# Minibinder design against a gammaproteobacterial polyphosphate kinase-2-related domain-containing protein

Target sequence: MHLCVEFRGIKLLKYYLDISKEEQIKRLADRKHDPLKQWKISPIDSVAVKQWKAYSDARDAMLTRTHTAIAPWHIVRTDNKHLGRLNLMRDILRRLHYAGKKDKNVRPDLNIVFEFTPDCIPHQRLS

Starting binder sequence: MILTYNEAIELMLKFIKEDPDEFYNEPLPEGAPPKRYTVKLKARYDGKITVFTLIAERNADPNTITIKIEEREEQ

A model of the two together, with the target as the first chain:
Amino acid sequence: MHLCVEFRGIKLLKYYLDISKEEQIKRLADRKHDPLKQWKISPIDSVAVKQWKAYSDARDAMLTRTHTAIAPWHIVRTDNKHLGRLNLMRDILRRLHYAGKKDKNVRPDLNIVFEFTPDCIPHQRLS
Amino acid sequence: MILTYNEAIELMLKFIKEDPDEFYNEPLPEGAPPKRYTVKLKARYDGKITVFTLIAERNADPNTITIKIEEREEQ
């Protein structure tokens, strides 16, 4: 038998990266490759708004259908990418089981990283 | 999964350095395949080498990232 690498465990963490409409528009400027609309285009007008609603509806459906107690979704507000990254990493560290955890600096800002619940949708906790 | 404090910090520091801003904060084009980034840490524990692998997978629609943390022991 060759050197064996024994598999000891997996932890799965699911994060939805919640970006405001305004920030998404900035990051997706010149999104001219929408396959459903390129050939009907008045390309400037309301495409961003229509895509935003369709995106949000698909997001809400996916989160609702795939959120489970044993594999929950977590929301990360990412308009400020440095704060989003910092608090995502704190949330990951908080969920790891490691010895010598003495530093309370690993507590995330719960306004930036929080568990999805189905009532997030009607309470507009998502962008 | 059980890590020492320093091992957990080192894993997260490697994740920060291996996760480019575009991966984390850029939307993928619609229909793009998932992007995957992998960070590995080797730690010696009780005379054994343990490999911790963080696998971040970015999906375009909906805008998600999943993170698997795998622990494997080398002999």

None of these binders has been made or assayed, so every structure and binding effect is a computed prediction.

## Y24D and R58M

In the starting binder, the initial baseline, Tyr24 lies in the second helix against target Arg85 and Leu88, and Arg58, on the second strand, rests on target Leu17. With Y24D and R58M, predicted binding holds, and the baseline stays.

Asp24 forms a salt bridge to target Arg85 and touches target Lys81, while Met58 finds no lasting partner. Binder Phe23 now covers target Arg85 and Leu88, and binder Asp21 loses its bridge to that arginine. Neighbors seem to trade roles, which may explain the even result.

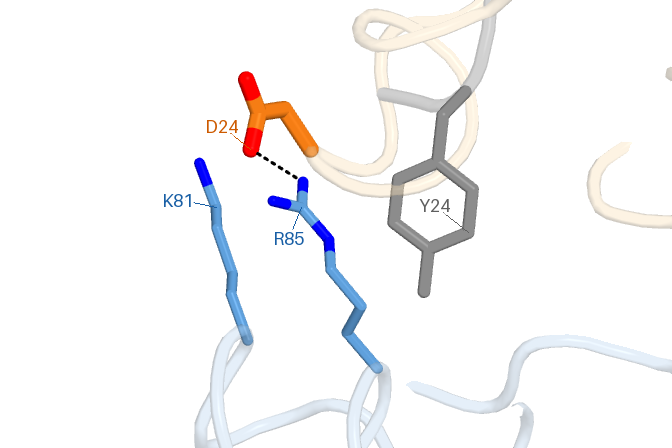
Y24D near target Lys81 and Arg85, with the old binder laid onto the new pose, the old side chain gray, the new one orange and target residues blue. Throughout, dashed lines are the polar contacts of just the one model drawn; only those that persist from model to model count as bonds in the text.

## E26T and E70K

Binder Glu26, in a loop, grazes target Arg27, and Glu70, on the third strand, brushes target Phe7, Gly9 and Ile10. In the E26T/E70K variant, predicted recognition of the target is intact, and neither swap is kept.

Thr26 only skims target Arg27 and Arg31. Lys70 lies against target Ile10, presumably through the hydrocarbon part of its side chain. Both glutamates have marginal contacts in this baseline, so there is probably little to lose.

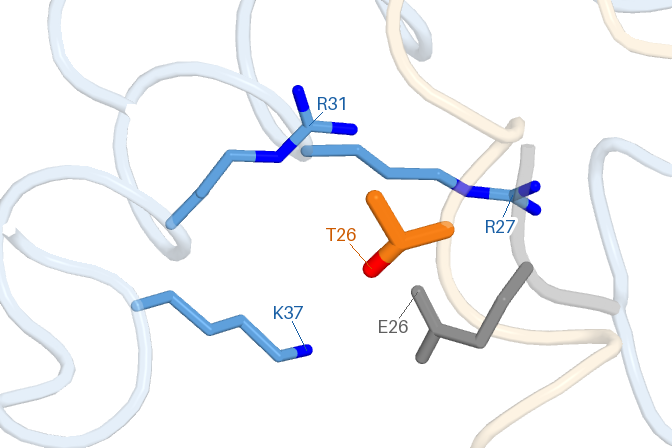
E26T beside target Arg27, Arg31 and Lys37.

## Y5T and I69D

Binder Tyr5, in the first helix, leans on target Tyr98 and makes a backbone hydrogen bond with target Ala99. Ile69, on the third strand, pairs its backbone with target Lys11 and sets its side chain against target Leu96. Modeling suggests that Y5T with I69D greatly loosens binding relative to the baseline, and the variant is dropped.

No reliable bound arrangement emerges. Threonine lacks tyrosine's broad ring, and aspartate would put a charge against a leucine while also favoring strands less than isoleucine does. Either swap could be responsible.

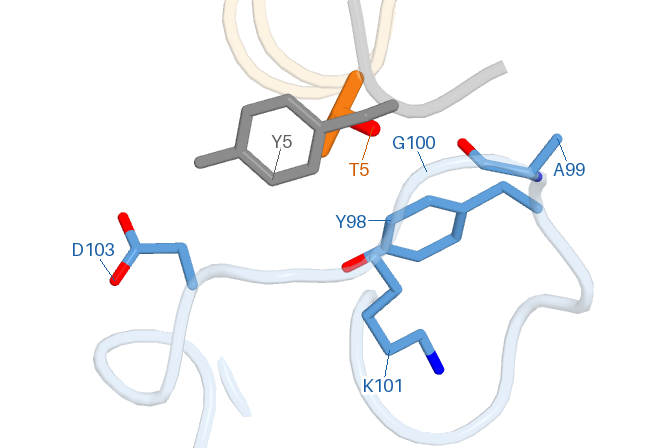
Y5T with the variant laid onto the earlier design's pose, showing target Tyr98, Ala99, Gly100, Lys101 and Asp103.

## T4L and I67V

Binder Thr4, in the opening loop, lightly touches target Tyr98 and Ala99. Ile67, on the third strand, hydrogen-bonds through its backbone to target Leu13 and nestles against target Tyr15 and Ile92. For the T4L/I67V variant, binding probably persists unchanged, so the baseline stands.

Leu4 makes no stable contact, but Val67 keeps all of isoleucine's partners, as suits another nonpolar, strand-favoring residue. The binder shifts: its Leu3 lets go of target His97, Tyr98 and Ala99, while its Arg44 and Tyr45 pick up Ala99 and Tyr98, perhaps compensating.

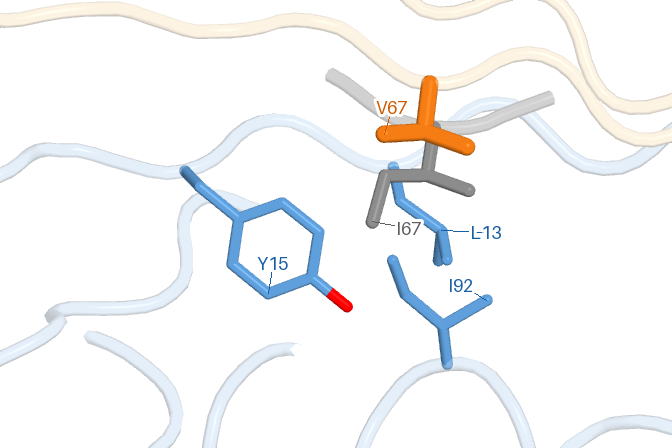
I67V among target Leu13, Tyr15 and Ile92.

## I16K and N25E

Binder Ile16, in the first helix, sits against target Met89. Asn25, in the second, touches target Lys81 and hydrogen-bonds through its backbone to target Arg27. Together, I16K and N25E are predicted to weaken binding, and they are discarded.

Lys16 merely grazes target Leu86, and Glu25 only brushes target Arg27, Lys81 and Arg85. The binder moves, and its Leu3 detaches from the target. A plausible cause is that charged lysine covers the methionine poorly, though the two swaps cannot be separated.

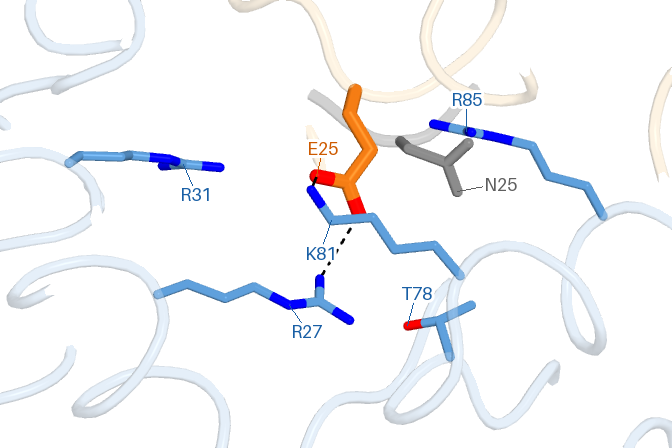
N25E near target Arg27, Arg31, Thr78, Lys81 and Arg85.

## N25A and R72D

Binder Asn25 contacts target Arg27 and Lys81, while Arg72, far along the third strand, lies on target Phe7. Computed binding with N25A and R72D stays level, and the baseline is retained.

Ala25 has no consistent contact, and Asp72 touches target Val5 instead of Phe7. Asn25 thus looks dispensable here, which points tentatively to I16K as the trouble in the previous variant.

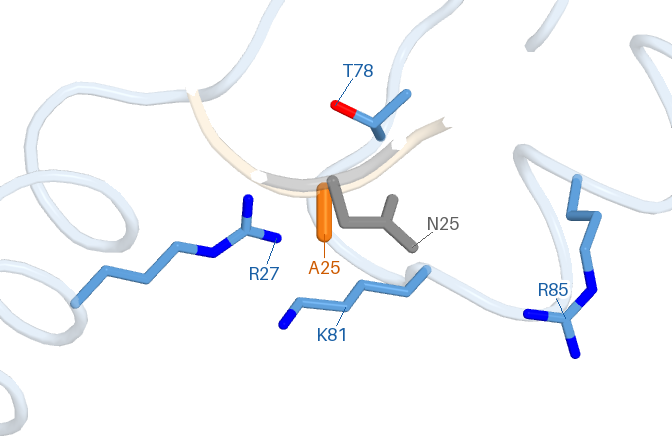
N25A with target Arg27, Thr78, Lys81 and Arg85.

## I2N and R72E

Binder Ile2, in the opening loop, has only glancing contact with target His97 and Tyr98, and Arg72 rests on target Phe7. The I2N/R72E variant is predicted to recognize the target better and becomes the baseline.

Asn2 still just grazes target His97, while Glu72 reaches both target Val5 and Phe7. Broader packing along the strand may help, as may removing a little-used hydrophobic side chain at position 2. The contacts change too little to settle the cause.

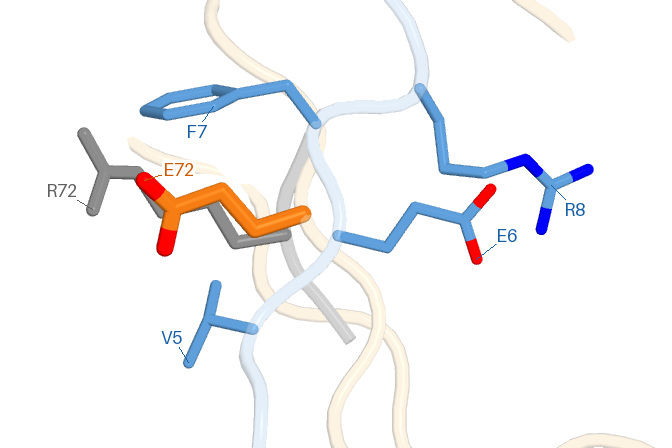
R72E alongside target Val5, Glu6, Phe7 and Arg8.

## I67K and E71D

Both swaps fall on the binder's third strand. Ile67 pairs with target Leu13 and fits against target Tyr15 and Ile92; Glu71 makes backbone hydrogen bonds with target Arg8 and Gly9 and lies along that arginine. The modeled complex suggests that I67K with E71D loosens binding severely, so neither is adopted.

The binder can no longer be placed with confidence. Lysine would bring a charge into a nonpolar site that accepts valine, and aspartate is shorter than glutamate and less suited to a strand. Both could disrupt the pairing.

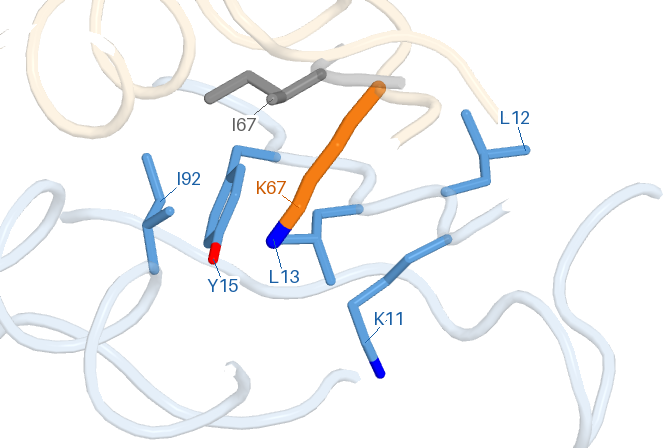
I67K with the variant laid onto the earlier design's pose, showing target Lys11, Leu12, Leu13, Tyr15 and Ile92.

## Y24F and I65L

Binder Tyr24 covers target Arg85 and Leu88. Ile65, on the third strand, pairs its backbone with target Tyr15 and touches both that residue and target Leu17. For the Y24F/I65L variant, binding probably improves, and both swaps join the baseline.

Phe24 keeps the same partners without the hydroxyl. Leu65 preserves the backbone bond and the Leu17 contact but no longer packs against Tyr15, and binder Gln75 gains contact with target Cys4. A less polar ring or a reshaped aliphatic side chain may fit this largely nonpolar patch better, but neither is tested alone.

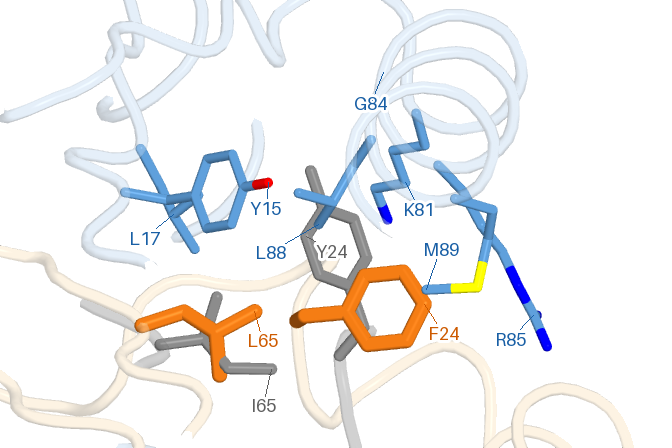
Y24F and I65L with target Tyr15, Leu17, Lys81, Gly84, Arg85, Leu88 and Met89.

## D21N and R58H

Binder Asp21, in the second helix, forms a salt bridge with target Arg85, and Arg58 lies against target Leu17. D21N and R58H are expected to leave binding as it is, and they are not carried forward.

Neutral Asn21 loses the bridge, and His58 barely reaches the leucine. Neither original contact appears essential; surface salt bridges often contribute little because water competes for both charges.

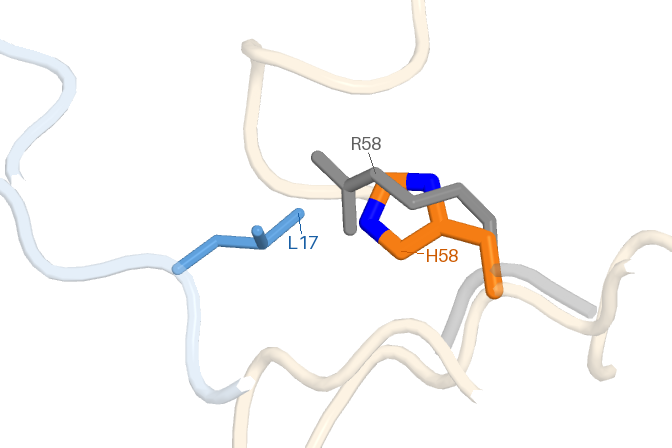
R58H next to target Leu17.

## P29K and E71Q

Binder Pro29, in a loop, touches target Lys40, and Glu71 pairs with target Arg8 and Gly9. Predicted binding worsens with P29K and E71Q, leaving the baseline in place.

Lys29 has no settled contact. Gln71 keeps glutamate's backbone bonds and packing, but binder Met1, Glu30 and Glu73 lose their contacts with target Ile10, Ile44 and Arg8, respectively. Both swaps make the binder more positive near basic target residues, and removing proline may also loosen the loop.

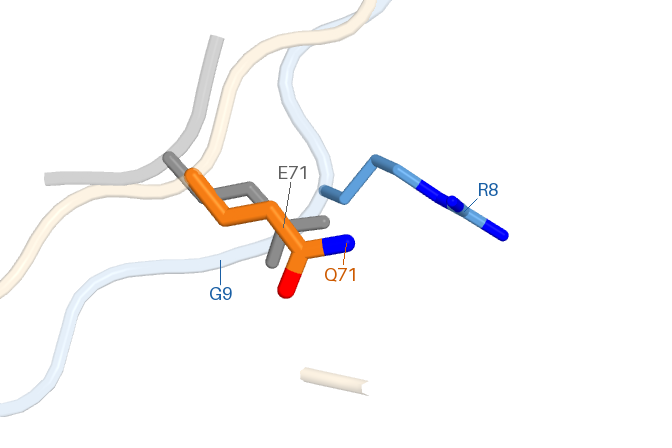
E71Q beside target Arg8 and Gly9.

## D19V and Q75N

Binder Asp19, in the loop between the helices, has no regular target partner. The terminal Gln75 packs against target Cys4, bonds to its backbone and hydrogen-bonds to target Glu6. In the D19V/Q75N variant, modeled recognition is better, making it the new baseline.

Val19 likewise stays off the target, and Asn75 retains only the backbone bond. Elsewhere, binder Tyr5 gains target Gly100 and binder Pro62 gains target Arg59, while binder Glu73 loses its packing on target Arg8. The swapped residues' own contacts do not explain the improvement.

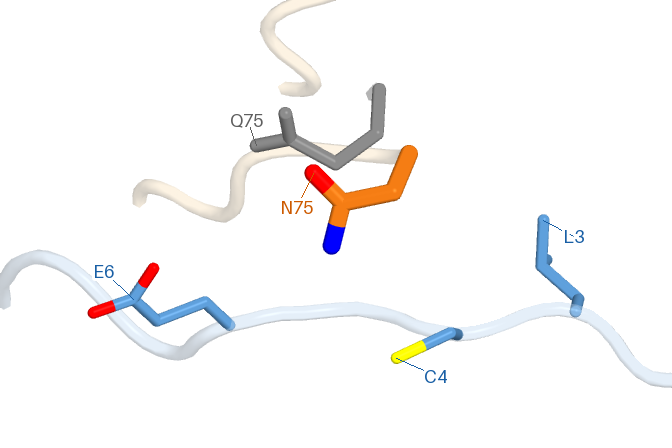
Q75N near target Leu3, Cys4 and Glu6.

## E71L and E74D

On the binder's third strand, Glu71 engages target Arg8 and Gly9, and Glu74 lies across target Leu3 and Val5. The model suggests that E71L with E74D loosens binding compared with the baseline, and the pair is set aside.

Leu71 keeps only the bond to target Gly9, and Asp74 makes no sustained contact. Binder Glu72 also leaves target Phe7, and binder Asn75 loses its bond to target Cys4. The strand's end seems to fray, perhaps because leucine cannot complement arginine's charge or because aspartate is too short.

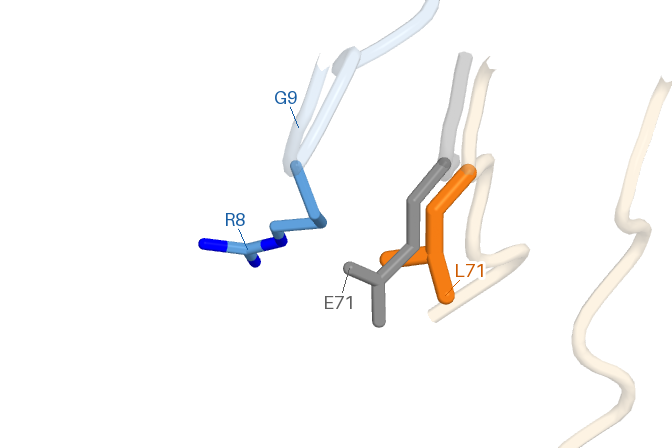
E71L beside target Arg8 and Gly9.

## N25D and E72R

Binder Asn25 contacts target Arg27 and Lys81, and Glu72 rests on target Phe7. For N25D with E72R, which restores the starting arginine, binding probably stays the same, and the baseline is unchanged.

Asp25 keeps asparagine's contacts and adds a salt bridge to target Arg85, while Arg72 touches target Val5. Binder Ile9 and Met12 gain packing on target Leu93 and Leu96, but binder Leu3 loses its backbone bonds and binder Tyr5 leaves target Tyr98. Gains and losses may cancel. The result also cautions against crediting Glu72 alone for the earlier predicted gain.

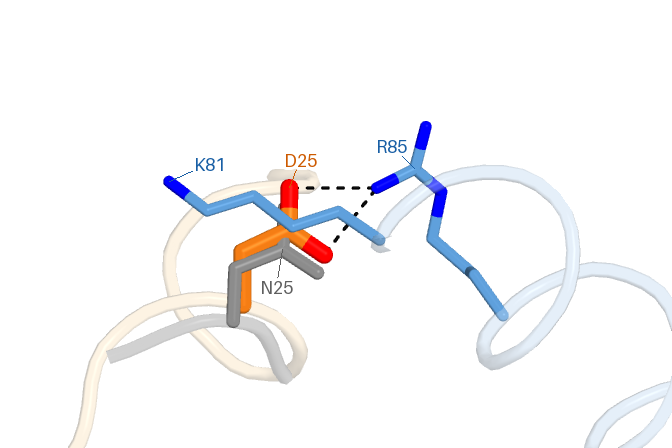
N25D near target Lys81 and Arg85.

## E72F and E74M

Binder Glu72 touches target Phe7, and Glu74 spans target Leu3 and Val5. E72F and E74M leave computed binding about where it was and are not kept.

Phe72 contacts target Val5 and Phe7, Met74 touches Val5, and binder Glu73 regains packing on target Arg8. Although these swaps face nonpolar residues, extra hydrophobicity brings no evident benefit. Glutamate's methylene groups may already supply enough contact.

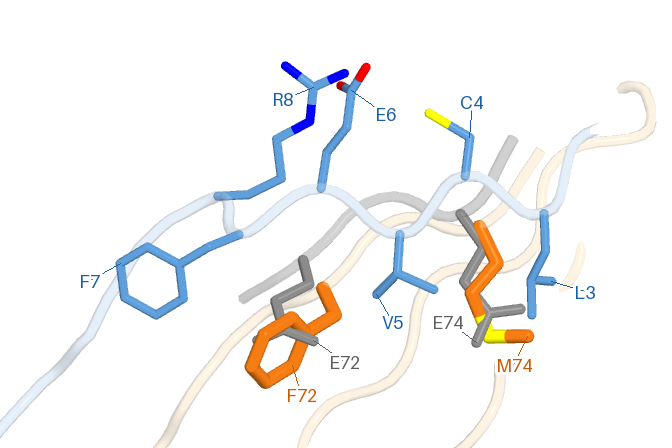
E72F and E74M along target Leu3, Cys4, Val5, Glu6, Phe7 and Arg8.

## L3V and R58E

Binder Leu3, in the opening loop, makes backbone hydrogen bonds with target His97 and Ala99, and Arg58 leans on target Leu17. Predicted binding worsens sharply with L3V and R58E, and the variant is rejected.

Val3 keeps the Ala99 bond and touches target Tyr98 but loses His97, while Glu58 has no lasting contact. Binder Phe24 also leaves target Met89 and meets target Leu17. Other variants lose Leu3's bonds or Arg58's packing without penalty, so those losses hardly explain the drop. The charge reversal or valine's branching could disturb the binder more widely.

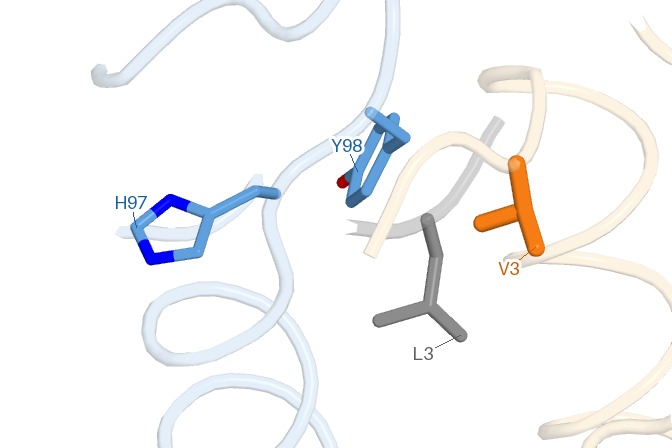
L3V beside target His97 and Tyr98.

## The best design and what the target wants

The overall best design carries I2N, D19V, Y24F, I65L, R72E and Q75N. It is predicted to bind far better than the start, with a confidently modeled interface.

Final binder sequence: MNLTYNEAIELMLKFIKEVPDEFFNEPLPEGAPPKRYTVKLKARYDGKITVFTLIAERNADPNTLTIKIEEEEEN

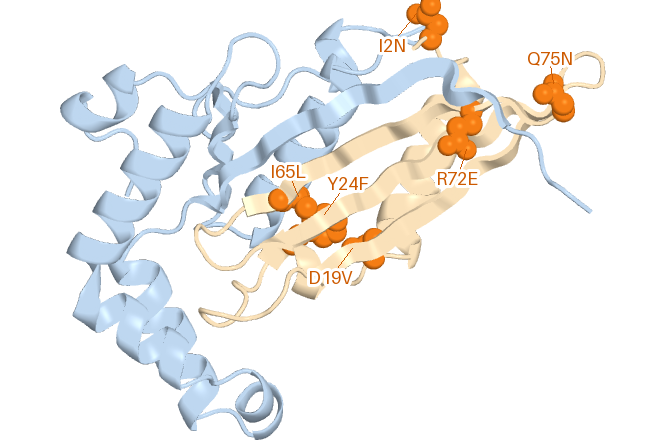
The whole final complex, with the target pale blue, the binder pale orange and the side chains that differ from the start as orange spheres.

The predictions favor a long binder strand, running from Asn63 to Asn75, whose backbone pairs with the target between Leu17 and Cys4. Binder positions 65, 67 and 69 suit aliphatic side chains facing target Leu17, Leu88, Tyr15, Ile92 and Leu96. Glutamate is the safest choice at binder 71, beside target Arg8: every variant replacing it fares worse, though each carries a second swap. Position 72 accepts varied chemistry, and 74 appears to suit a long side chain such as glutamate or methionine.

The models also favor nonpolar cover from the binder's helices: Tyr5 on target Tyr98, Met12 on target Ile92 and Leu93, Phe15 and Ile16 on target Met89, and Phe24 on target Arg85, Leu88 and Met89. Binder Asp21 and Glu26 form salt bridges with basic target residues, but each can be replaced without a predicted cost in the baseline where it is tried.

The predictions argue against charges at binder 16, 67 and 69, against shrinking Tyr5, and against combining L3V with R58E. Because every swap comes with a partner, these cautions are firmest for the pairs actually modeled.